Substitutions in an antibody Fv against the ATP synthase epsilon chain

This site on the ATP synthase epsilon chain of Streptococcus pyogenes serotype M2 posed a problem of mixed chemistry. Its strands and loops presented hydrophobic side chains, backbone polar groups and charges of both signs close together.

Target sequence: MTQMTVQVVTPDGIKYDHHAKCISVTTPDGEMGILPNHINLIAPLQVHEMKIRRGGEDEKVDWIAINGGIIEIKDNVVTIVADSAERDRDIDVSRAERAKLRAEREIAQAETTHNIDEVRRAKVALRRALNRINVSKK

Starting Fv: VH: EVQLVESGAEVKKPGSSVKVSCKASGGIFFSQAMSWVRQAPGQGLEWMGRISPDDGYTRYAQKFQGRVTITADESTSTAYMELSSLRSEDTAVYYCARPGDGSTLNVLDYWGQGTTVTVSS VL: QSALTQPASVSGSLGQSVTISCTGTSSDIGFYNFVSWYQQHPGKAPNLMIYDTNRPSGVSNRFSGSKSGNTASLTISGLQAEDEADYYCSSINLPLLNVFGGGTKLTVL

Computed backbone of the complex, before any changes:
């Protein structure tokens, strides 16, 4: 096979469904490149961008902000089940920047109260906001 | 403000083909998928497939694989559904439908008025 | 038949509440955790009422969606005559196909 099927699903529904020649994701162990006919795999994904090279006439590249989830590879089908995910063209940059500022304030406040759980949650919210901002610039 | 306008009703003989058009206005045509859904008389809704108009990538329901062809013409903001080897059970109303801007591929915010296709001998 | 099971009909009196169920397998509603609801009046195209548990702009707050396990529910409160219609749930089946339930006819008494 010269292509694989790439699918991204969230609780909101289908975010992406296309063939691809190559994709890049980020796992806790680092960046991972996936080509057609990859062995079966299930792994967690970090909050990071996903790059999809479609191939075809223009060698198009799609970028998706993946905000946590898992990747499953089986029978040349790559399925991302994400907590949230947005394509670069679907990101509301102003909302993402407001989320960044809100998360920064929450970190500062939670640190003054020494609430470790609140700091951790606010830092995850910050990473998600930064991920969206980064992807929107692609 | 998105509007989907379909072509007129058709009467066809078994074994022939039909091609229904769906012209979109009021939104960004090439940035969203377009789905086709049919409804036989007295029956429920049945999803047939979708197309990404920007590059023509399609996904079809297995039941229609090999008989349906969905295409799009970006320059006219028009999607087409062609169903071949028609049978009497293909008599139905055929809808085009699409997501809103920024929505998921499977949530169908906007619907055409429907095109009645009658297959009789 | 459809993989999503809906009752064939439901009835309720004006001003009351009614709930329409949509049950699938864990590979439908439970795995992808997504359901949308459509209303269809006779001779008209379907209209999106609920996606997951959210209402589109312009849909009355009398309509609400919920889900638990493999069952999603559409609840219509304060029933009005114009609510008499067919209602369809929709979800996702592998390989990312849309699927519809068989439909529920709502009669307002």
């Amino acid at each position: 096979m010269t292509q694989m099927t790439v699918q991204v699903v969230t609780p909101d529904g289908i975010k992406y469904d296309h063939h691809a020649k190559c994709i890049s994701v980020t796992t806790p162990d680092g960046e991972m490149g996936i080509l057609p006919n990859h062995i079966n795999l299930i792994a967690p994904l970090q909050v990071h961008e996903m790059k999809i090279r479609r191939g075809g006439e223009d060698e198009k590249v799609d970028w998706i902000a993946i905000n946590g989830g898992i990747i499953e590879i089986k029978d040349n089908v790559v399925t991302i089940v994400a907590d949230s995910a947005e394509r670069d063209r679907d990101i509301d940059v102003s909302r993402a920047e407001r989320a960044k500022l809100r998360a920064e304030r929450e970190i500062a406040q939670a640190e003054t109260t020494h609430n470790i759980d609140e700091v951790r949650r606010a830092k995850v919210a910050l990473r998600r906001a930064l991920n969206r901002i980064n992807v929107s610039k692609k | 403000e998105v509007q989907l306008v379909e072509s007129g009703a058709e009467v066809k003989k078994p074994g022939s083909s039909v091609k229904v058009s769906c012209k979109a206005s009021g939104g960004i045509f090439f940035s969203q998928a377009m789905s086709w859904v049919r409804q036989a008389p007295g029956q429920g809704l049945e999803w047939m497939g979708r197309i990404s108009p920007d590059d023509g990538y399609t996904r079809y329901a297995q039941k229609f694989q090999g008989r349906v062809t969905i295409t799009a013409d970006e320059s006219t903001s028009t999607a087409y559904m062609e169903l071949s080897s028609l049978r009497s059970e293909d008599t139905a109303v055929y809808y085009c439908a699409r997501p809103g801007d920024g929505s998921t591929l499977n949530v169908l915010d906007y619907w055409g008025q429907g095109t009645t296709v009658t297959v009789s001998s | 038949q459809s993989a999503l099971t809906q009752p064939a009909s439901v009835s309720g009196s004006l001003g009351q509440s009614v709930t329409i169920s949509c049950t699938g397998t864990s590979s439908d509603i439970g795995f992808y955790n997504f359901v949308s609801w459509y209303q269809q009046h006779p001779g008209k195209a379907p209209n999106l009422m609920i996606y997951d548990t959210n209402r589109p702009s312009g849909v009355s707050n009398r309509f609400s969606g919920s889900k638990s396990g493999n069952t999603a529910s559409l609840t219509i409160s304060g029933l009005q005559a114009e609510d008499e219609a067919d209602y369809y749930c929709s979800s996702i089946n592998l390989p990312l196909l849309n699927v519809f339930g068989g439909g529920t006819k709502l009669t307002v008494l």

All structures and binding outcomes here were predicted computationally, and none was measured. Binder residues carry H: or L: for the heavy or light chain, numbered sequentially along each, and target residues have no prefix. Each variant was made from the template, the best design up to that point.

The first variant combined L:Phe34 to Ala with L:Leu96 to Ile. The phenylalanine in CDR-L1 had rested on Asp12 and Gly13, and the leucine in CDR-L3 on Gln7, Val9 and Ile14. Their predicted effect was to strengthen binding, and the variant became the template. L:Ala34 kept Asp12 and formed a backbone hydrogen bond with Pro11, while L:Ile96 traded Val9 for Asp17. Removing the ring may have let the backbones approach, although neither substitution was tested alone.

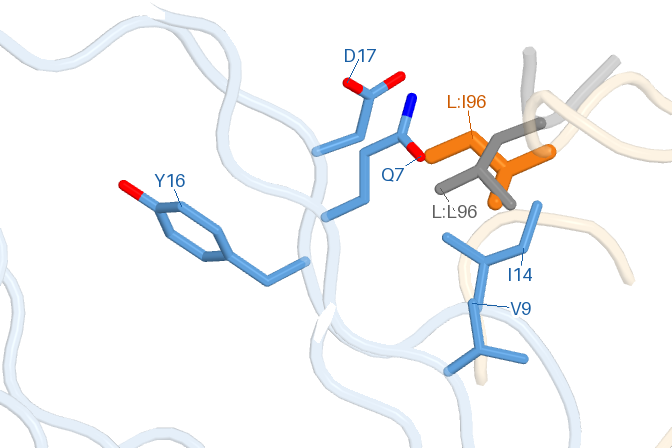
L:Leu96 to Ile, with the old side chain gray, the new one orange, and target residues including Gln7, Val9, Ile14 and Asp17 blue. Throughout, dashed lines are the polar contacts of just the one model drawn; the text goes by what most predictions agree on, which may be fewer bonds.

In CDR-H3, H:Thr104 to Ile was paired with H:Leu105 to Ile. The threonine had lain along Asp12 to Lys15, and the leucine had touched Ile14 and Tyr16, bonding backbone to backbone with Ile14. Interaction was predicted to be disfavoured, so the template stayed. The backbone bond survived, and contact with Lys15 passed from position 104 to 105. Threonine may have suited this largely polar stretch better.

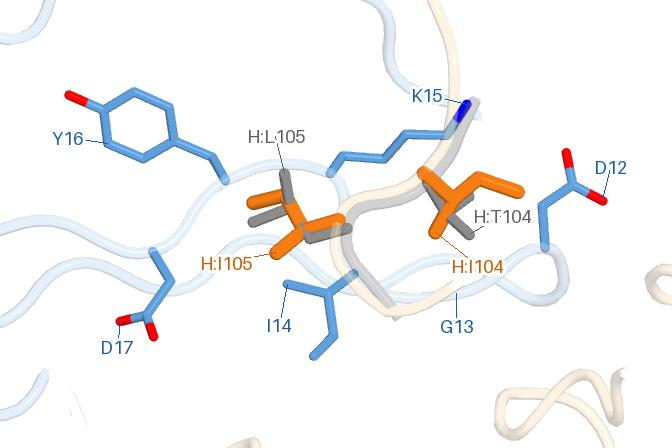
H:Thr104 to Ile and H:Leu105 to Ile beside target residues Asp12 to Asp17.

H:Ser31 to Ile came with H:Asn106 to Leu. The serine in CDR-H1 had only grazed Arg89, whereas the asparagine in CDR-H3 had touched Ile14 and hydrogen bonded to its backbone. The pair greatly hindered modelled binding and was dropped. The Fv could not be placed reliably, so there were no contacts to interpret. One plausible cost was that a leucine side chain cannot hydrogen bond.

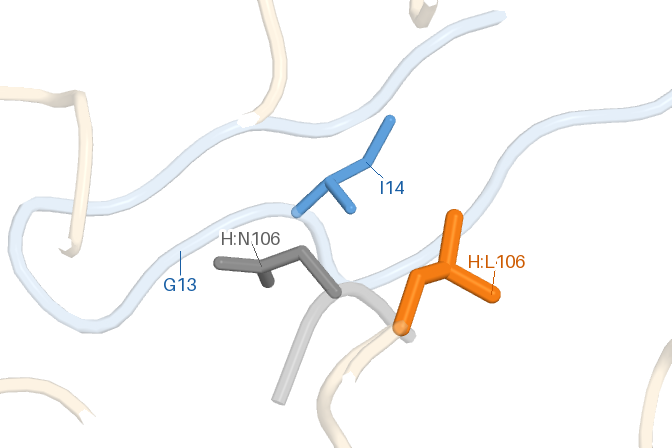
H:Asn106 to Leu with target residues Gly13 and Ile14.

H:Ser31 to Arg and L:Pro95 to Asp changed residues that had just brushed Arg89 and Gln7, respectively. This Fv was predicted to hold the target more tightly than the template, and replaced it. H:Arg31 lay against Arg89 and hydrogen bonded to it through its own backbone. L:Asp95 remained marginal, but neighbouring L:Ile96 regained Val9 and lost Asp17. The added packing may have outweighed repulsion between the arginines, though either substitution could have been responsible.

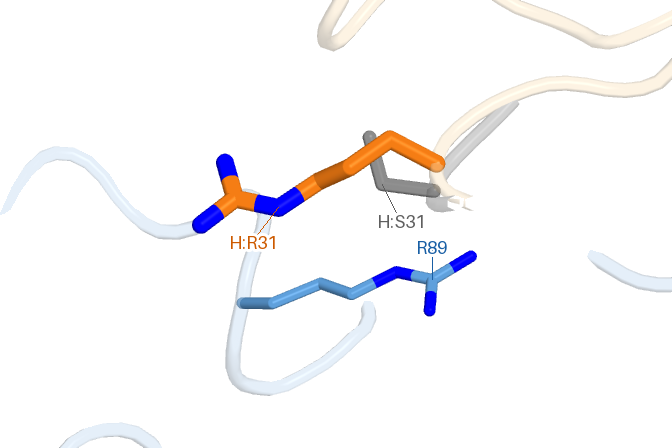
H:Ser31 to Arg with target residue Arg89.

In CDR-L3, L:Ile92 to Phe accompanied L:Ile96 to Trp. Both isoleucines had touched Ile14, and L:Ile96 also Gln7 and Val9. The variant was expected to bind far less strongly and was set aside. The rings kept those partners, with L:Phe92 adding Val9 and Gly13, and L:Trp96 adding Thr79 and a hydrogen bond to Gln7. However, H:Thr104 lost Ile14 and L:Ala34 its bond to Pro11, suggesting that the bulk displaced nearby loops.

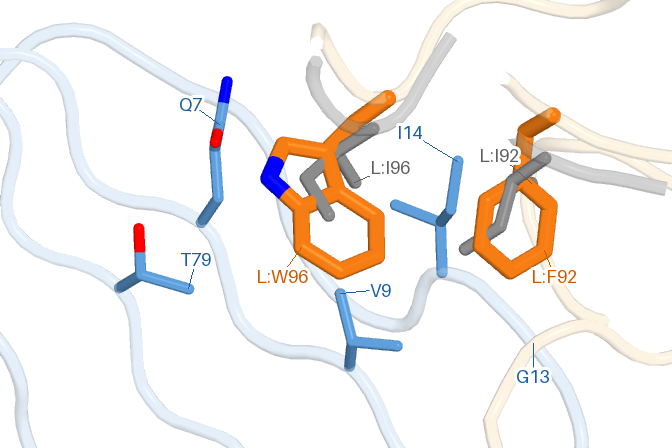
L:Ile92 to Phe and L:Ile96 to Trp among target residues Gln7, Val9, Gly13, Ile14 and Thr79.

H:Phe30 to Ser was made with L:Pro56 to Ala. The phenylalanine in CDR-H1 had scarcely reached Arg89, and the proline in CDR-L2 had no persistent partner. The complex was predicted to form more readily, and both substitutions were carried forward. The new residues were just as peripheral, so the contacts did not explain the gain.

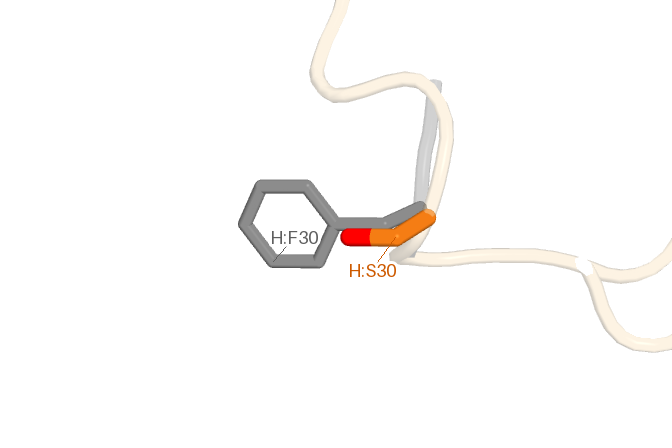
H:Phe30 to Ser, with no target residue near enough to be drawn.

H:Asp55 to Thr was combined with L:Asn33 to Trp. The aspartate in CDR-H2 had formed a salt bridge with Arg54, and the asparagine in CDR-L1 had grazed Pro11. The computed effect was to weaken binding, and the template stood. H:Thr55 hydrogen bonded to His18, while L:Trp33 covered Val9 and Pro11 and bonded to the Thr10 backbone. These gains apparently did not repay the lost salt bridges, which included that of H:Asp54 with Lys60.

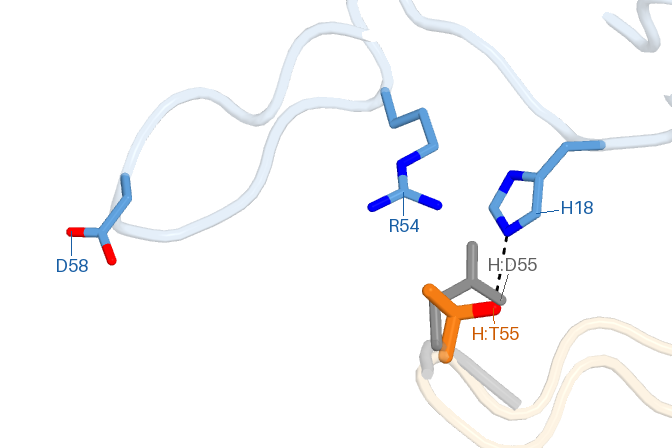
H:Asp55 to Thr with target residues His18, Arg54 and Asp58.

Also in CDR-H2, H:Tyr57 to His was paired with H:Arg59 to Ser. The tyrosine had lain across Asp17, His18 and His19, hydrogen bonding to Asp17, which was also the arginine's salt bridge partner. Interaction was predicted to be strongly disfavoured, and neither was kept. Both new residues hydrogen bonded to Asp17, and H:His57 also to His19, but the salt bridges of positions 54, 55 and 59 to Lys60, Arg54 and Asp17, respectively, disappeared. Neutral hydrogen bonds were probably poor replacements for those charge pairs.

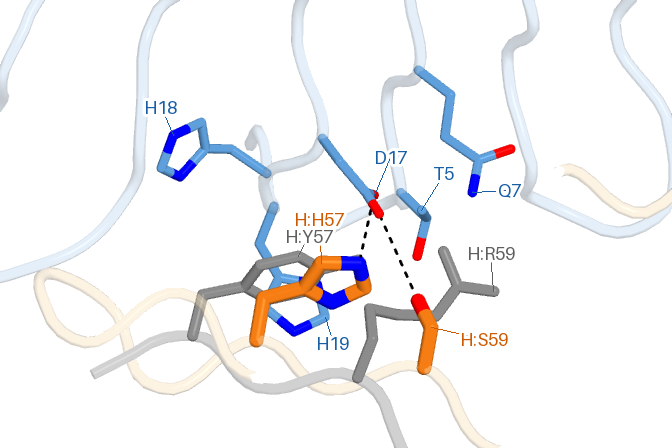
H:Tyr57 to His and H:Arg59 to Ser near target residues Thr5, Asp17, His18 and His19.

H:Arg59 to Asn and H:Leu105 to Lys altered the same partner of Asp17 and the leucine lying on Ile14, Tyr16 and Asp17. Together they severely hindered predicted binding and were discarded. The Fv adopted a different pose, with H:Asn59 making no lasting contact and H:Lys105 just reaching Asn37. Losing a salt bridge while putting charge on a hydrophobic patch probably undermined the original arrangement.

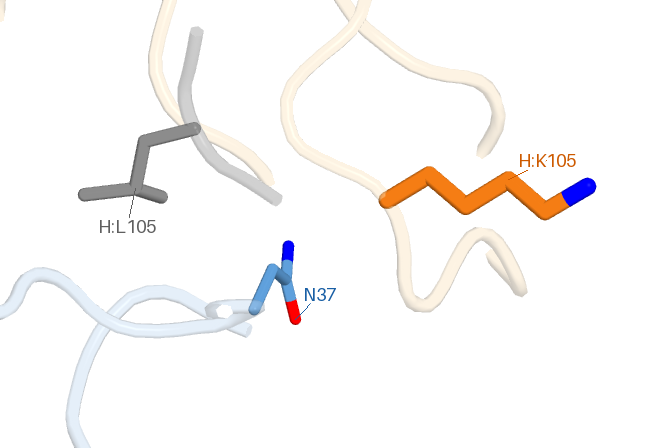
H:Leu105 to Lys near target residue Asn37, with the old binder laid onto the new pose.

H:Arg31 to Gln and H:Asp55 to Tyr replaced the residues facing Arg89 and Arg54, respectively. The modelled Fv held on far more loosely than the template, which was retained. No dependable pose emerged, leaving the cause uncertain, although removing the acid at position 55 had accompanied a decline before.

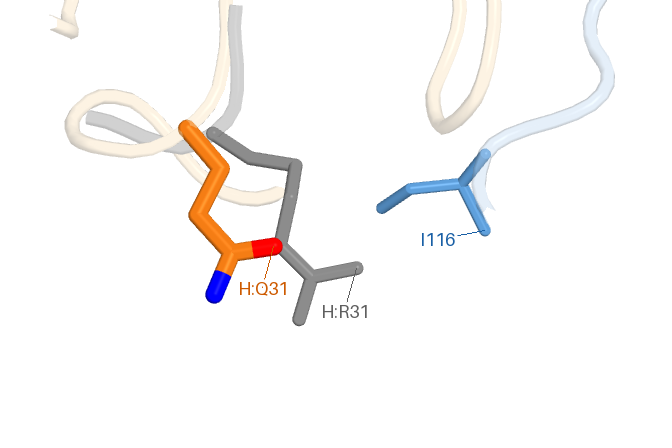
H:Arg31 to Gln near target residue Ile116, with the old binder overlaid on the new pose.

H:Arg31 to Val was tried with H:Arg50 to Met. The former arginine had rested on Arg89, and the latter, in CDR-H2, had formed a salt bridge with Asp17. The variant was predicted to bind much less strongly and was not adopted. H:Val31 kept only the backbone hydrogen bond to Arg89, and H:Met50 had no stable contact. Depriving Asp17 of a positive partner again seemed a likely cost.

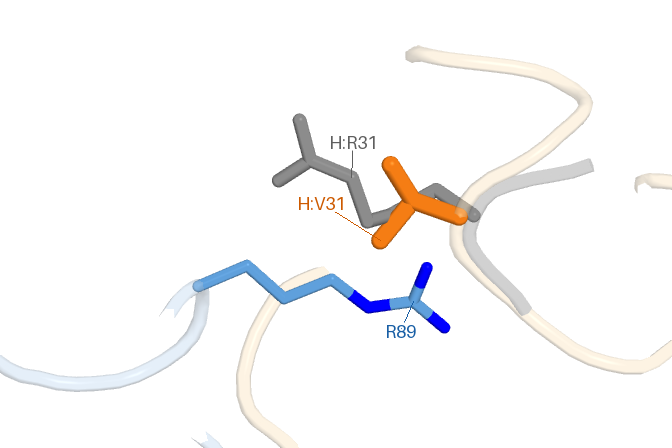
H:Arg31 to Val with target residue Arg89.

H:Thr104 to Met and H:Leu105 to Met changed the pair that had spanned Asp12 to Asp17. The complex was expected to form far less readily, so the template remained. The methionines preserved all the old partners, although L:Ala34 lost its bond to Pro11. The contacts did little to explain so large a drop, but long, flexible side chains may have been costly to accommodate.

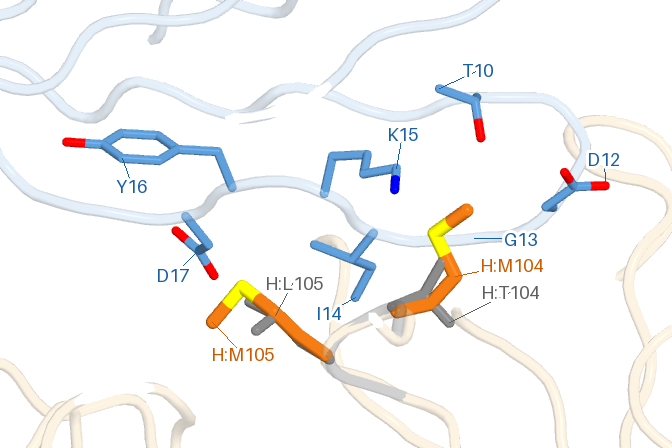
H:Thr104 to Met and H:Leu105 to Met with target residues Thr10 and Asp12 to Asp17.

H:Arg31 to Tyr came with H:Leu105 to Ile. The arginine had touched Arg89, and the leucine Ile14, Tyr16 and Asp17. The substitutions left predicted binding about as it was, and the template was unchanged. H:Tyr31 lay on Arg89 and hydrogen bonded to it and to Asp90, while H:Ile105 kept Ile14 and Tyr16. L:Ala34 lost Pro11 and Asp12, so those contacts appeared dispensable here. The result hinted that position 104 lay behind the earlier decline with paired isoleucines, unless the tyrosine masked a cost.

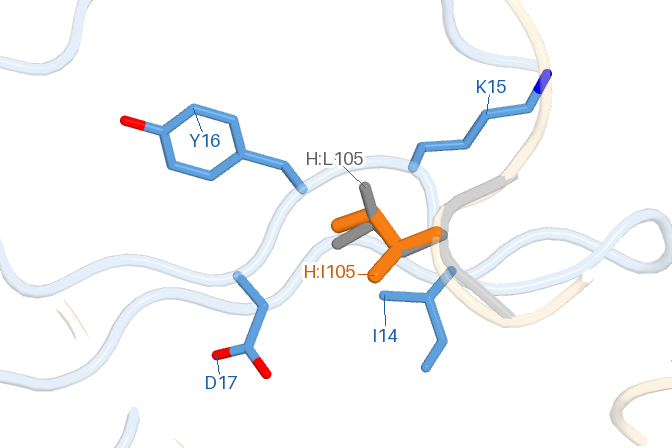
H:Leu105 to Ile beside target residues Ile14, Lys15, Tyr16 and Asp17.

L:Ala34 to Lys was combined with L:Ile96 to Asp. The alanine had met Pro11 and Asp12, and the isoleucine Gln7, Val9 and Ile14. Interaction was computed to be heavily disfavoured, and the variant was dropped. Its pose was too uncertain to interpret, but burying a carboxylate against Val9 and Ile14 would probably have been costly.

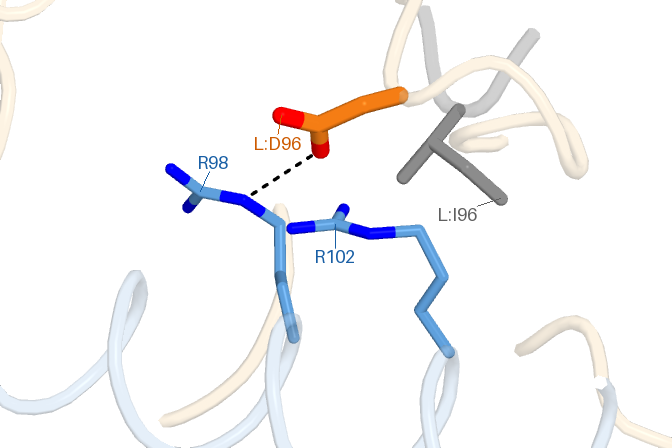
L:Ile96 to Asp near target residues Arg98 and Arg102, with the old binder laid onto the new pose.

The best design overall carried H:Phe30 to Ser, H:Ser31 to Arg, L:Phe34 to Ala, L:Pro56 to Ala, L:Pro95 to Asp and L:Leu96 to Ile. It was predicted to bind far better than the start, with moderate confidence in its modelled interface.

Final Fv: VH: EVQLVESGAEVKKPGSSVKVSCKASGGIFSRQAMSWVRQAPGQGLEWMGRISPDDGYTRYAQKFQGRVTITADESTSTAYMELSSLRSEDTAVYYCARPGDGSTLNVLDYWGQGTTVTVSS VL: QSALTQPASVSGSLGQSVTISCTGTSSDIGFYNAVSWYQQHPGKAPNLMIYDTNRASGVSNRFSGSKSGNTASLTISGLQAEDEADYYCSSINLDILNVFGGGTKLTVL

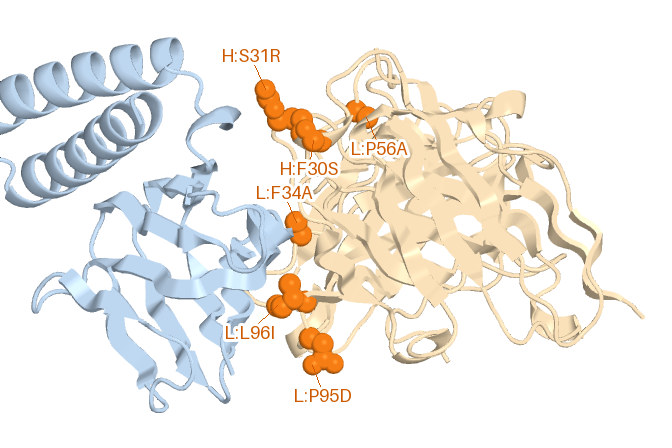
The whole final complex, with the target pale blue, the binder pale orange and side chains that differ from the start as orange spheres.

The predictions favoured a binder that surrounded Ile14 with moderately sized side chains and matched the charges nearby. That meant aliphatic residues at L:92, L:96 and H:105, compact polar ones at H:104 and H:106, and hydrogen bonds to the Ile14 backbone. It also meant arginines at H:50 and H:59 and tyrosine at H:57 around Asp17, with acids at H:54 and H:55 facing the basic patch of Arg54 and Lys60. A small residue at L:34 and arginine or tyrosine at H:31, against Arg89, fitted the better designs. The predictions went against trading salt bridges for neutral contacts, placing charges or large rings at the aliphatic positions, and lengthening the CDR-H3 side chains. Because substitutions came in pairs, each preference for a single position remained an inference.